# Side-chain replacements in a minibinder against a PerC family regulator

The target, a PerC family transcriptional regulator from Enterobacteriaceae: MVDKFERQKAVAHYLLENPQACPAQISEALCLTDRATRYVIGVMTESGMIIRTRNAIDGRIHNFVVSDWYADELVNGPAPEPTERGQLRQLQATATQLEKRGLWRRAATVWAELSRLQKTVTGVALIASQRNRCVRRARA

The 66-residue starting minibinder: SRLSPRQQAAVLEEFGETPEVRAELEALLARGMSADDFFQALTDVMKRHGEYPEYTGRRYAEIMQQ

Predicted structure:
């Protein structure tokens, strides 16, 4: 039996090359039965690995794209190990505590440090938005 | 396609690292969302608290596929 994660990766790689593909296209490309396709895309959708959308032309048809996080993992590899994550959690807690105390400029500095530790463009952008919010609050 | 009680407990254990985050997640779980909708909300919560999006997604997927 093919490893279930291997089938999921095959679906994801096909969707990266063919965004907005429907189940019939996936079945044909991967030589899967309709039932097998519905099962694997169902599991992947509920797991947040792919996103189901309605076809723009025929709303009865569902199209699929790989979620940003899974696309990033497939390209750049897994997230950092727990030790590095512990450091990130500490910085997050510090920033949050400073915000609760109204120390917005200090919180922004901590968010900036956290941003420099991000390994993905999406992560950098998200943390930068937290920093920018603190800068705005500091000027109010 | 809602999260099972086991999946809910695992999500709280994995992601509820501070009282603030845990409270937000408990509130989301109480809404009875589908797994798809919950993942989107979970992603938003964890992003606001500085977690790596890839880590959130990978851990959630592992929980959902145990």
């Amino acid at each position: 039996m093919v490893d279930k994660f291997e089938r999921q990766k095959a679906v994801a790689h096909y969707l990266l090359e063919n965004p907005q593909a429907c189940p019939a296209q996936i079945s044909e490309a991967l030589c899967l039965t309709d039932r097998a396709t519905r099962y694997v895309i169902g599991v992947m959708t509920e797991s947040g690995m792919i996103i189901r959308t309605r076809n723009a032309i025929d709303g009865r048809i569902h199209n699929f794209v790989v979620s940003d996080w899974y696309a990033d993992e497939l390209v750049n590899g897994p997230a950092p190990e727990p030790t590095e994550r512990g450091q990130l959690r500490q910085l997050q807690a510090t920033a949050t505590q400073l915000e609760k105390r109204g120390l917005w400029r200090r919180a922004a500095t901590v968010w900036a440090e956290l941003s420099r530790l991000q390994k993905t463009v999406t992560g950098v952008a998200l943390i930068a938005s937290q920093r920018n919010r603190c800068v705005r609050r500091a000027r109010a | 396609s809602r999260l099972s009680p086991r999946q809910q407990a695992a999500v709280l254990e994995e992601f509820g690292e501070t009282p603030e985050v845990r409270a937000e997640l408990e509130a989301l779980l109480a809404r009875g969302m589908s797994a798809d909708d919950f993942f989107q909300a979970l992603t938003d919560v964890m992003k606001r608290h500085g977690e790596y999006p890839e880590y959130t997604g990978r851990r959630y997927a592992e929980i959902m596929q145990q």

The site centred on target residues V43 to M49 and W69, flanked by Q8 and by a stretch running from acidic D72 and E73 into a proline-rich loop. The binder faced it mainly with helices 3 and 4. Nothing was measured in a lab: all structures and outcomes were computed. Each mutant was made from the running best and compared with it.

## D36A

Replacing D36 with alanine in binder helix 3 was predicted to strengthen binding greatly. The aspartate had formed a salt bridge with target R52, whereas alanine only grazed target T45. Binder E17 also lost its salt bridge to target R89, and binder Y55 its hydrogen bond to target R85. These losses did not explain the gain, though the carboxylate may have cost more to desolvate than its pairing repaid. D36A was carried forward.

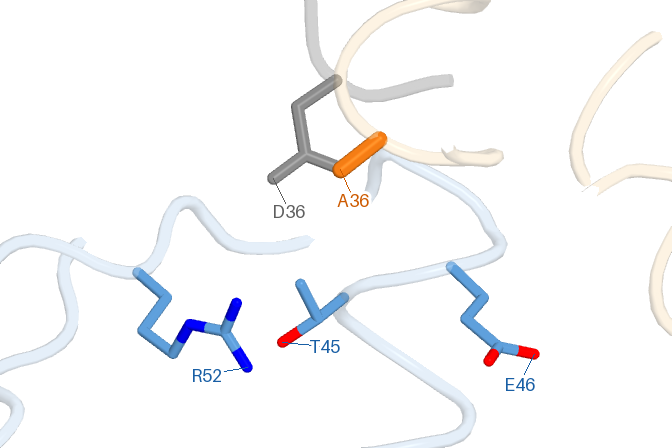
D36A beside target T45, E46 and R52, with the old side chain gray, the new one orange and target residues blue. In every panel, a dashed line is a polar contact in that particular model; the discussion ignores those that don't recur across predictions.

## A35N+F39Q

With A35N+F39Q, both in helix 3, predicted binding was much weaker. Binder A35 had rested against target E46, and binder F39 against target G48 and W69. The mutant could not be placed reliably on the target. Two polar amides probably suited these packing positions poorly, but this pair alone could not apportion the blame.

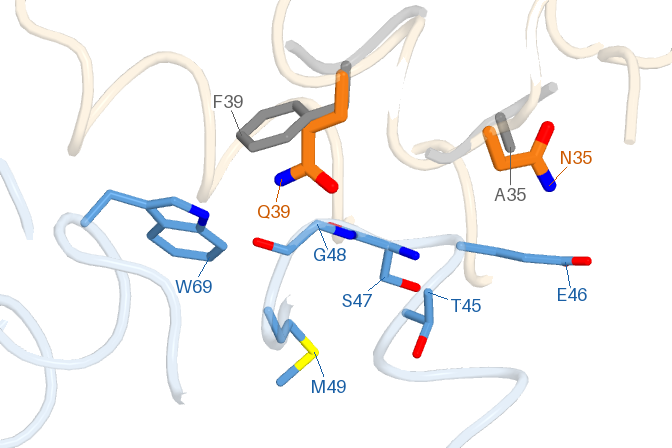
A35N+F39Q laid onto the earlier pose, with target T45 to M49 and W69.

## Q65F

The predicted effect of Q65F, near the end of helix 4, was strongly negative. Glutamine had hydrogen-bonded to target Q8 and S47 while lying against target V43. No dependable pose emerged for the mutant. Phenylalanine is bulkier and cannot make those side-chain bonds, and either difference could have mattered.

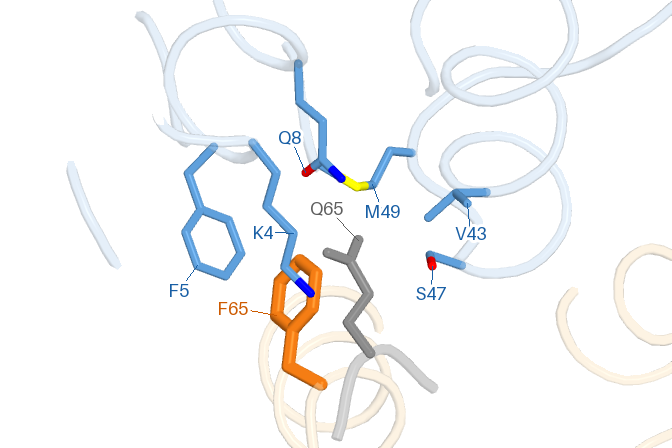
Q65F laid onto the earlier pose, near target Q8, V43, S47 and M49.

## G57M

G57M, in helix 4, was expected to give a much weaker binder. The glycine had only brushed target W69, and with methionine the binding arrangement became uncertain. Glycine lets a helix approach its partner very closely, so there may have been no room for a long side chain.

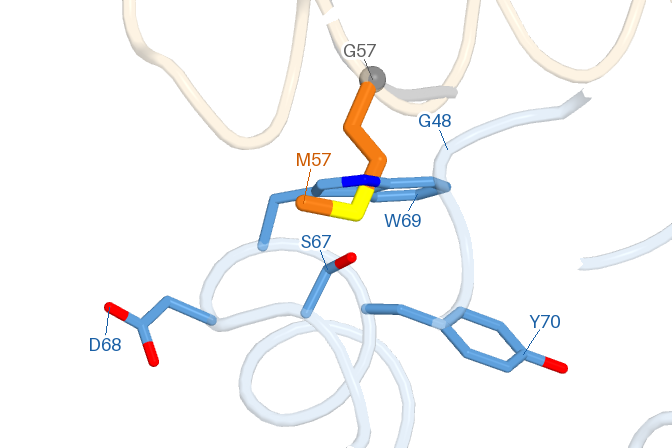
G57M laid onto the earlier pose, with target G48 and S67 to Y70.

## Q40N

Shortening a helix 3 side chain with Q40N was predicted to weaken binding. Neither residue touched the target consistently, so the contacts offered no explanation. Asparagine favors helices less than glutamine does and may have unsettled the helix next to binder F39.

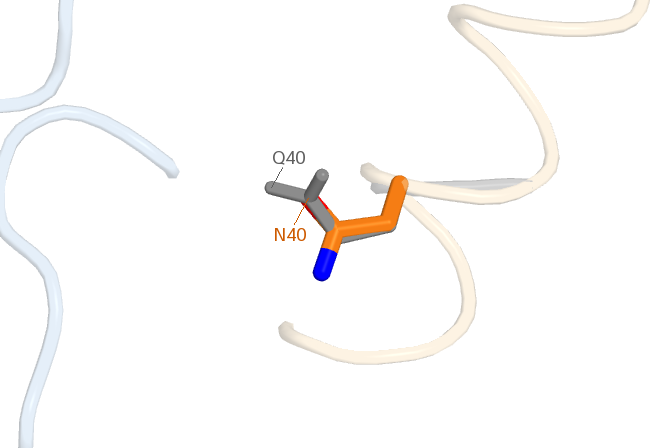
Q40N with the old binder laid onto the new pose and no target residue near enough to draw.

## Y55Q

Y55Q, in helix 4, was predicted to be highly damaging. In the running best, the tyrosine lay against target P82 and R85, while the mutant had no trustworthy placement. An aromatic ring offers a broad face to proline and arginine, which a flexible amide probably could not match.

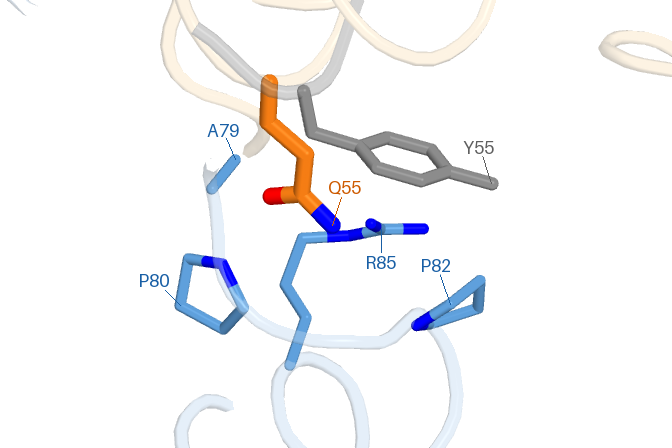
Y55Q laid onto the earlier pose, with target A79, P80, P82 and R85.

## A35N

On its own, A35N had a large negative predicted effect. Alanine had packed against target E46, but asparagine scarcely reached it, and the binder shifted. Binder Y60 lost its hydrogen bond to the backbone of that glutamate and binder M64 lost its packing there, although binder E17 gained contact with target R85. A small side chain at position 35 apparently helped seat both helices.

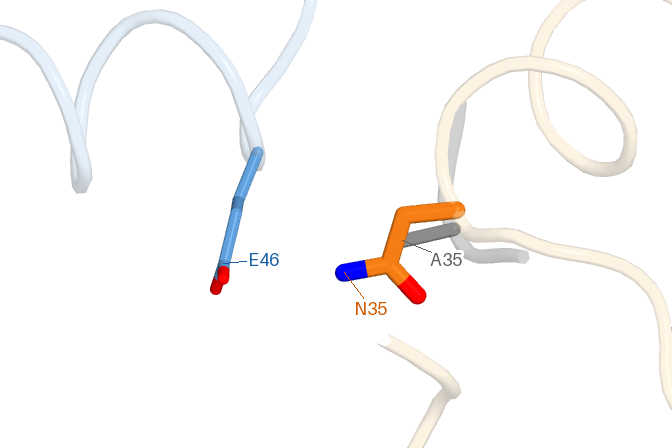
A35N beside target E46, with the old binder laid onto the new pose.

## F39P

Predicted binding was far weaker with F39P in helix 3. The ring that had covered target G48 and W69 was gone, and no reliable complex was obtained. Proline also lacks the backbone NH that a helix needs, so lost packing and a distorted helix were both plausible causes.

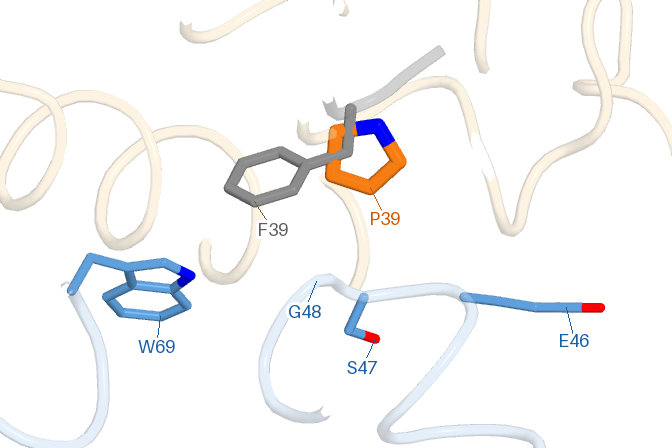
F39P laid onto the earlier pose, with target E46, S47, G48 and W69.

## R59M

The helix 4 replacement R59M was predicted to weaken binding sharply. Arginine had made only glancing contact with target P82, and the mutant's position on the target was uncertain. So small a contact did not account for the result. The positive charge may have supported the binder's fold or complemented the acidic site from a distance.

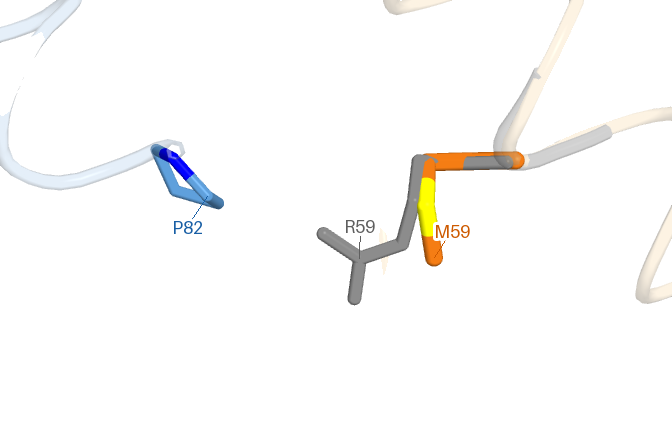
R59M laid onto the earlier pose, beside target P82.

## E54R

Reversing a charge in helix 4 with E54R was predicted to be advantageous. Glutamate had packed against target D72, E73 and A79, holding its negative charge close to that of E73. Arginine kept the packing, formed a salt bridge with target D72 and hydrogen-bonded to the backbone of target G77. Binder R58 also gained a salt bridge with target E73. Turning repulsion into attraction was the likely benefit, and the running best became D36A+E54R.

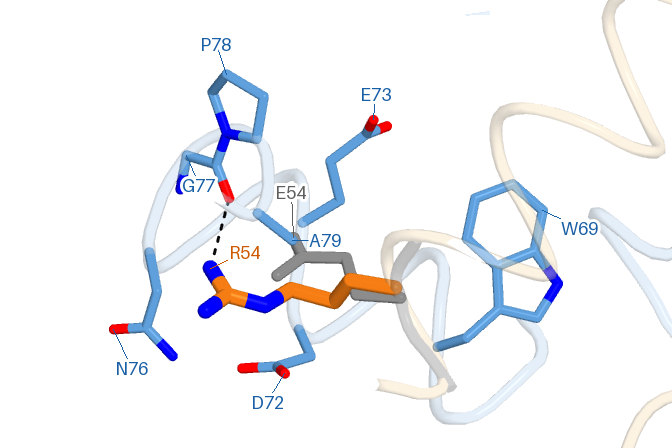
E54R near target D72, E73, G77 and A79, with the old binder laid onto the new pose.

## E20K+T43M

The mutant with E20K in helix 2 and T43M in helix 3 was expected to be a stronger binder. Binder position 20 had no consistent target contact before or after. Threonine 43 had none either, but methionine reached target W69, whose indole ring suits a flexible nonpolar partner. That contact may have helped, as may the change in charge, but neither replacement was tested alone. Both were carried forward.

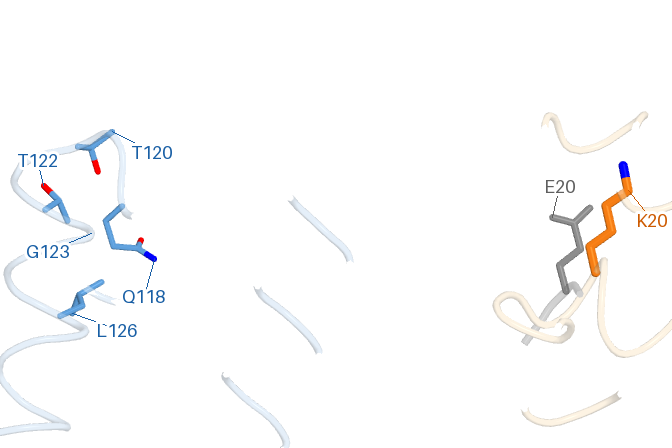
E20K with target Q118, T120, T122, G123 and L126.

## Q65H

Q65H in helix 4 was predicted to be very damaging. Histidine retained the hydrogen bonds to target Q8 and S47, but leaned on target M49 instead of V43. Binder A61 lost its packing against target M49 and W69, while binder E14 and Y55 gained polar contacts with target R89. Hydrogen bonding alone thus seemed insufficient here, and glutamine's slim, flexible shape probably fitted better than a ring.

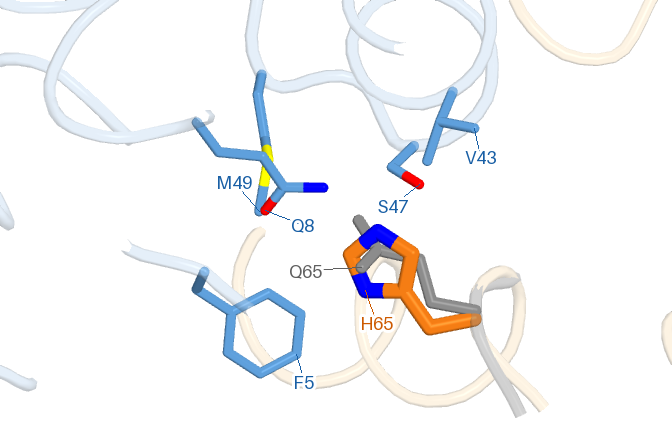
Q65H near target Q8, V43, S47 and M49, with the old binder laid onto the new pose.

## M43Y+Q65F

Placing aromatic rings in helices 3 and 4 with M43Y+Q65F made predicted binding much weaker. The binder gave up the methionine against target W69 and the glutamine bonded to target Q8 and S47, and no convincing pose remained. Q65F had already been very unfavorable in an earlier background, so this said little about tyrosine at position 43.

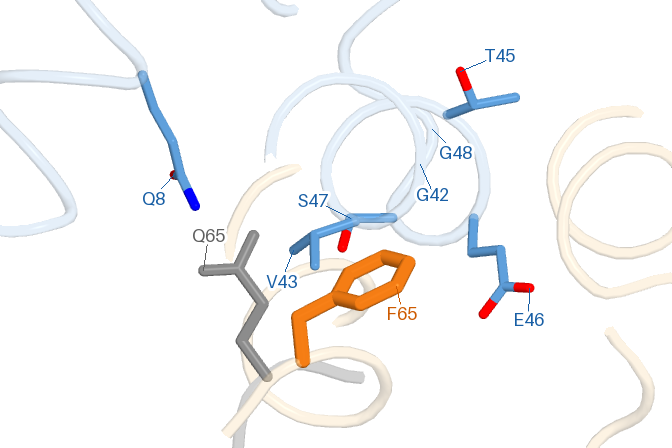
Q65F laid onto the earlier pose, near target Q8, V43 and S47.

## G57V

For G57V in helix 4, the predicted effect was large and negative. Glycine had lightly touched target S47 and W69, and the valine mutant could not be positioned with confidence. Valine is a mediocre helix former, but helix-friendly methionine had also fared badly, so crowding was the simpler inference.

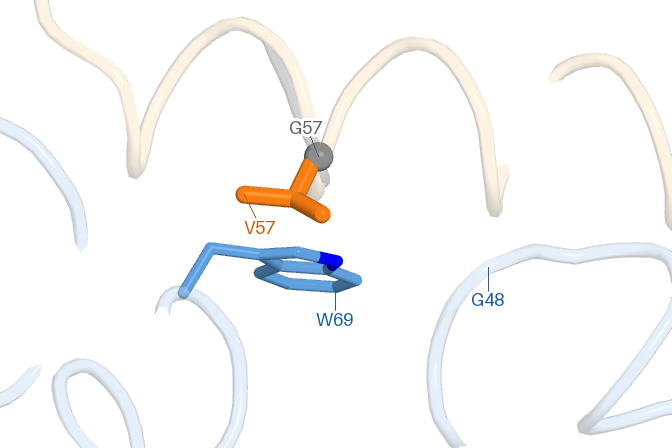
G57V laid onto the earlier pose, with target G48 and W69.

## Y60Q

Y60Q, also in helix 4, was expected to yield a far weaker binder. Tyrosine had packed against target S47 and hydrogen-bonded to the backbone of target E46, whereas glutamine made no lasting contact. Binder A35 came away from target E46 too, although binder S1 gained a hydrogen bond to it. Glutamine presumably lacked the reach and flat surface to do tyrosine's two jobs.

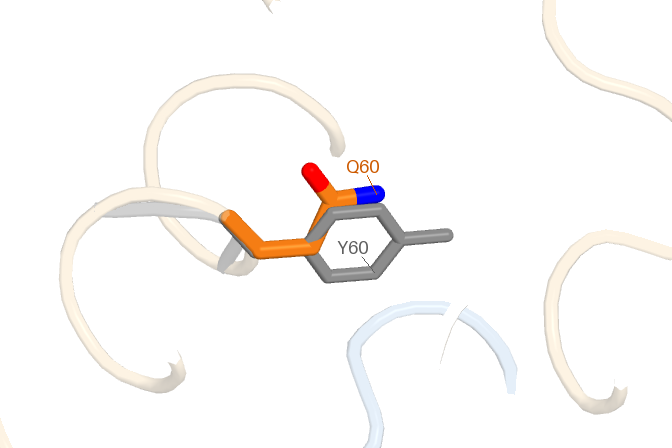
Y60Q with the old binder laid onto the new pose and no target residue within drawing distance.

## P53E

P53E, early in helix 4, was predicted to be tolerated, leaving binding about the same. Both residues merely skimmed target W69, consistent with a peripheral position. Binder E14 gained a salt bridge and a backbone hydrogen bond with target R85, without evident benefit. The replacement was not kept.

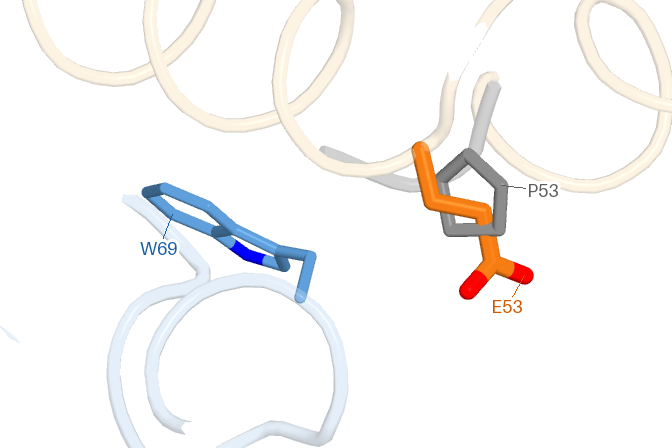
P53E beside target W69.

## Y55Q+Y60G

Removing two helix 4 tyrosines with Y55Q+Y60G was predicted to weaken binding greatly. Binder position 55 traded contact with target A79 for P82, and glycine 60 kept neither the bond to target E46 nor the packing on target S47. Binder Y52 lost target P80 and binder A61 lost target M49, while binder F39 gained target S47. Both positions had been sensitive to single replacements, so both may have contributed.

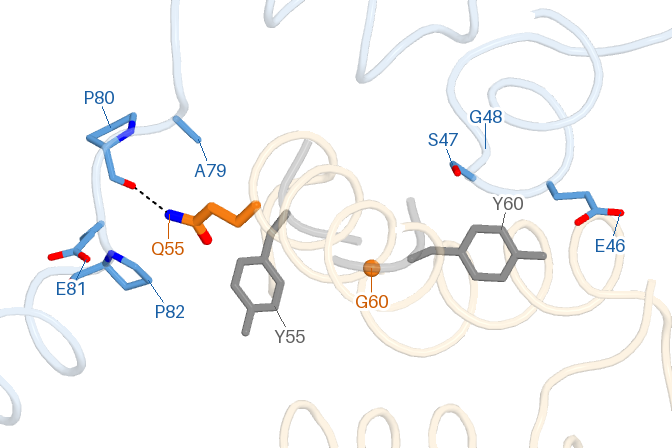
Y55Q+Y60G with target E46 to G48 and A79 to P82.

## D36A+E54R+E20K+T43M

The overall best carried D36A+E54R+E20K+T43M. Its interface was modelled with confidence, and it was expected to be a much stronger binder than the starting design.

Its sequence: SRLSPRQQAAVLEEFGETPKVRAELEALLARGMSAADFFQALMDVMKRHGEYPRYTGRRYAEIMQQ

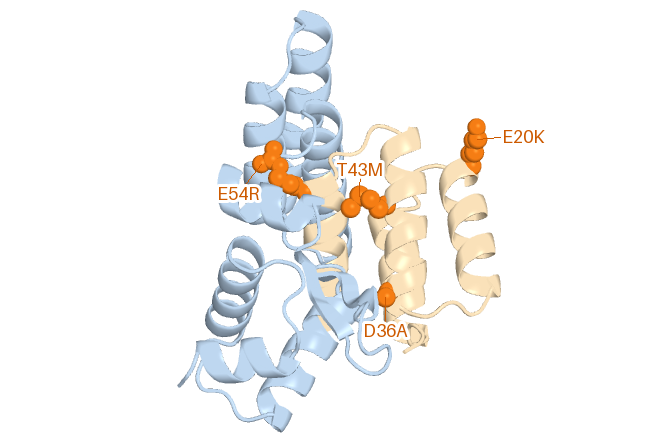
The whole final complex, with the target pale blue, the binder pale orange and side chains that differ from the start as orange spheres.

## What this target wants from a binder

The predictions favored nonpolar packing around target G48, M49 and W69, supplied by binder F39, A61 and M43, though the methionine was introduced only alongside K20. They also favored small residues nearby: alanine at binder positions 35 and 36, and glycine at 57.

Around that centre, they preferred binder Y60 reaching the backbone of target E46, binder Q65 bonding to target Q8 and S47, and binder Y55 against the proline-rich loop. Target D72 and E73 were well matched by binder R54 and R58. Binder Q40 and R59 were worth keeping despite having little or no direct contact.

On the binder, the predictions argued against acidic residues at 36 and 54, added bulk at 35 or 57, proline at 39, rings at 65, and giving up the tyrosines at 55 and 60.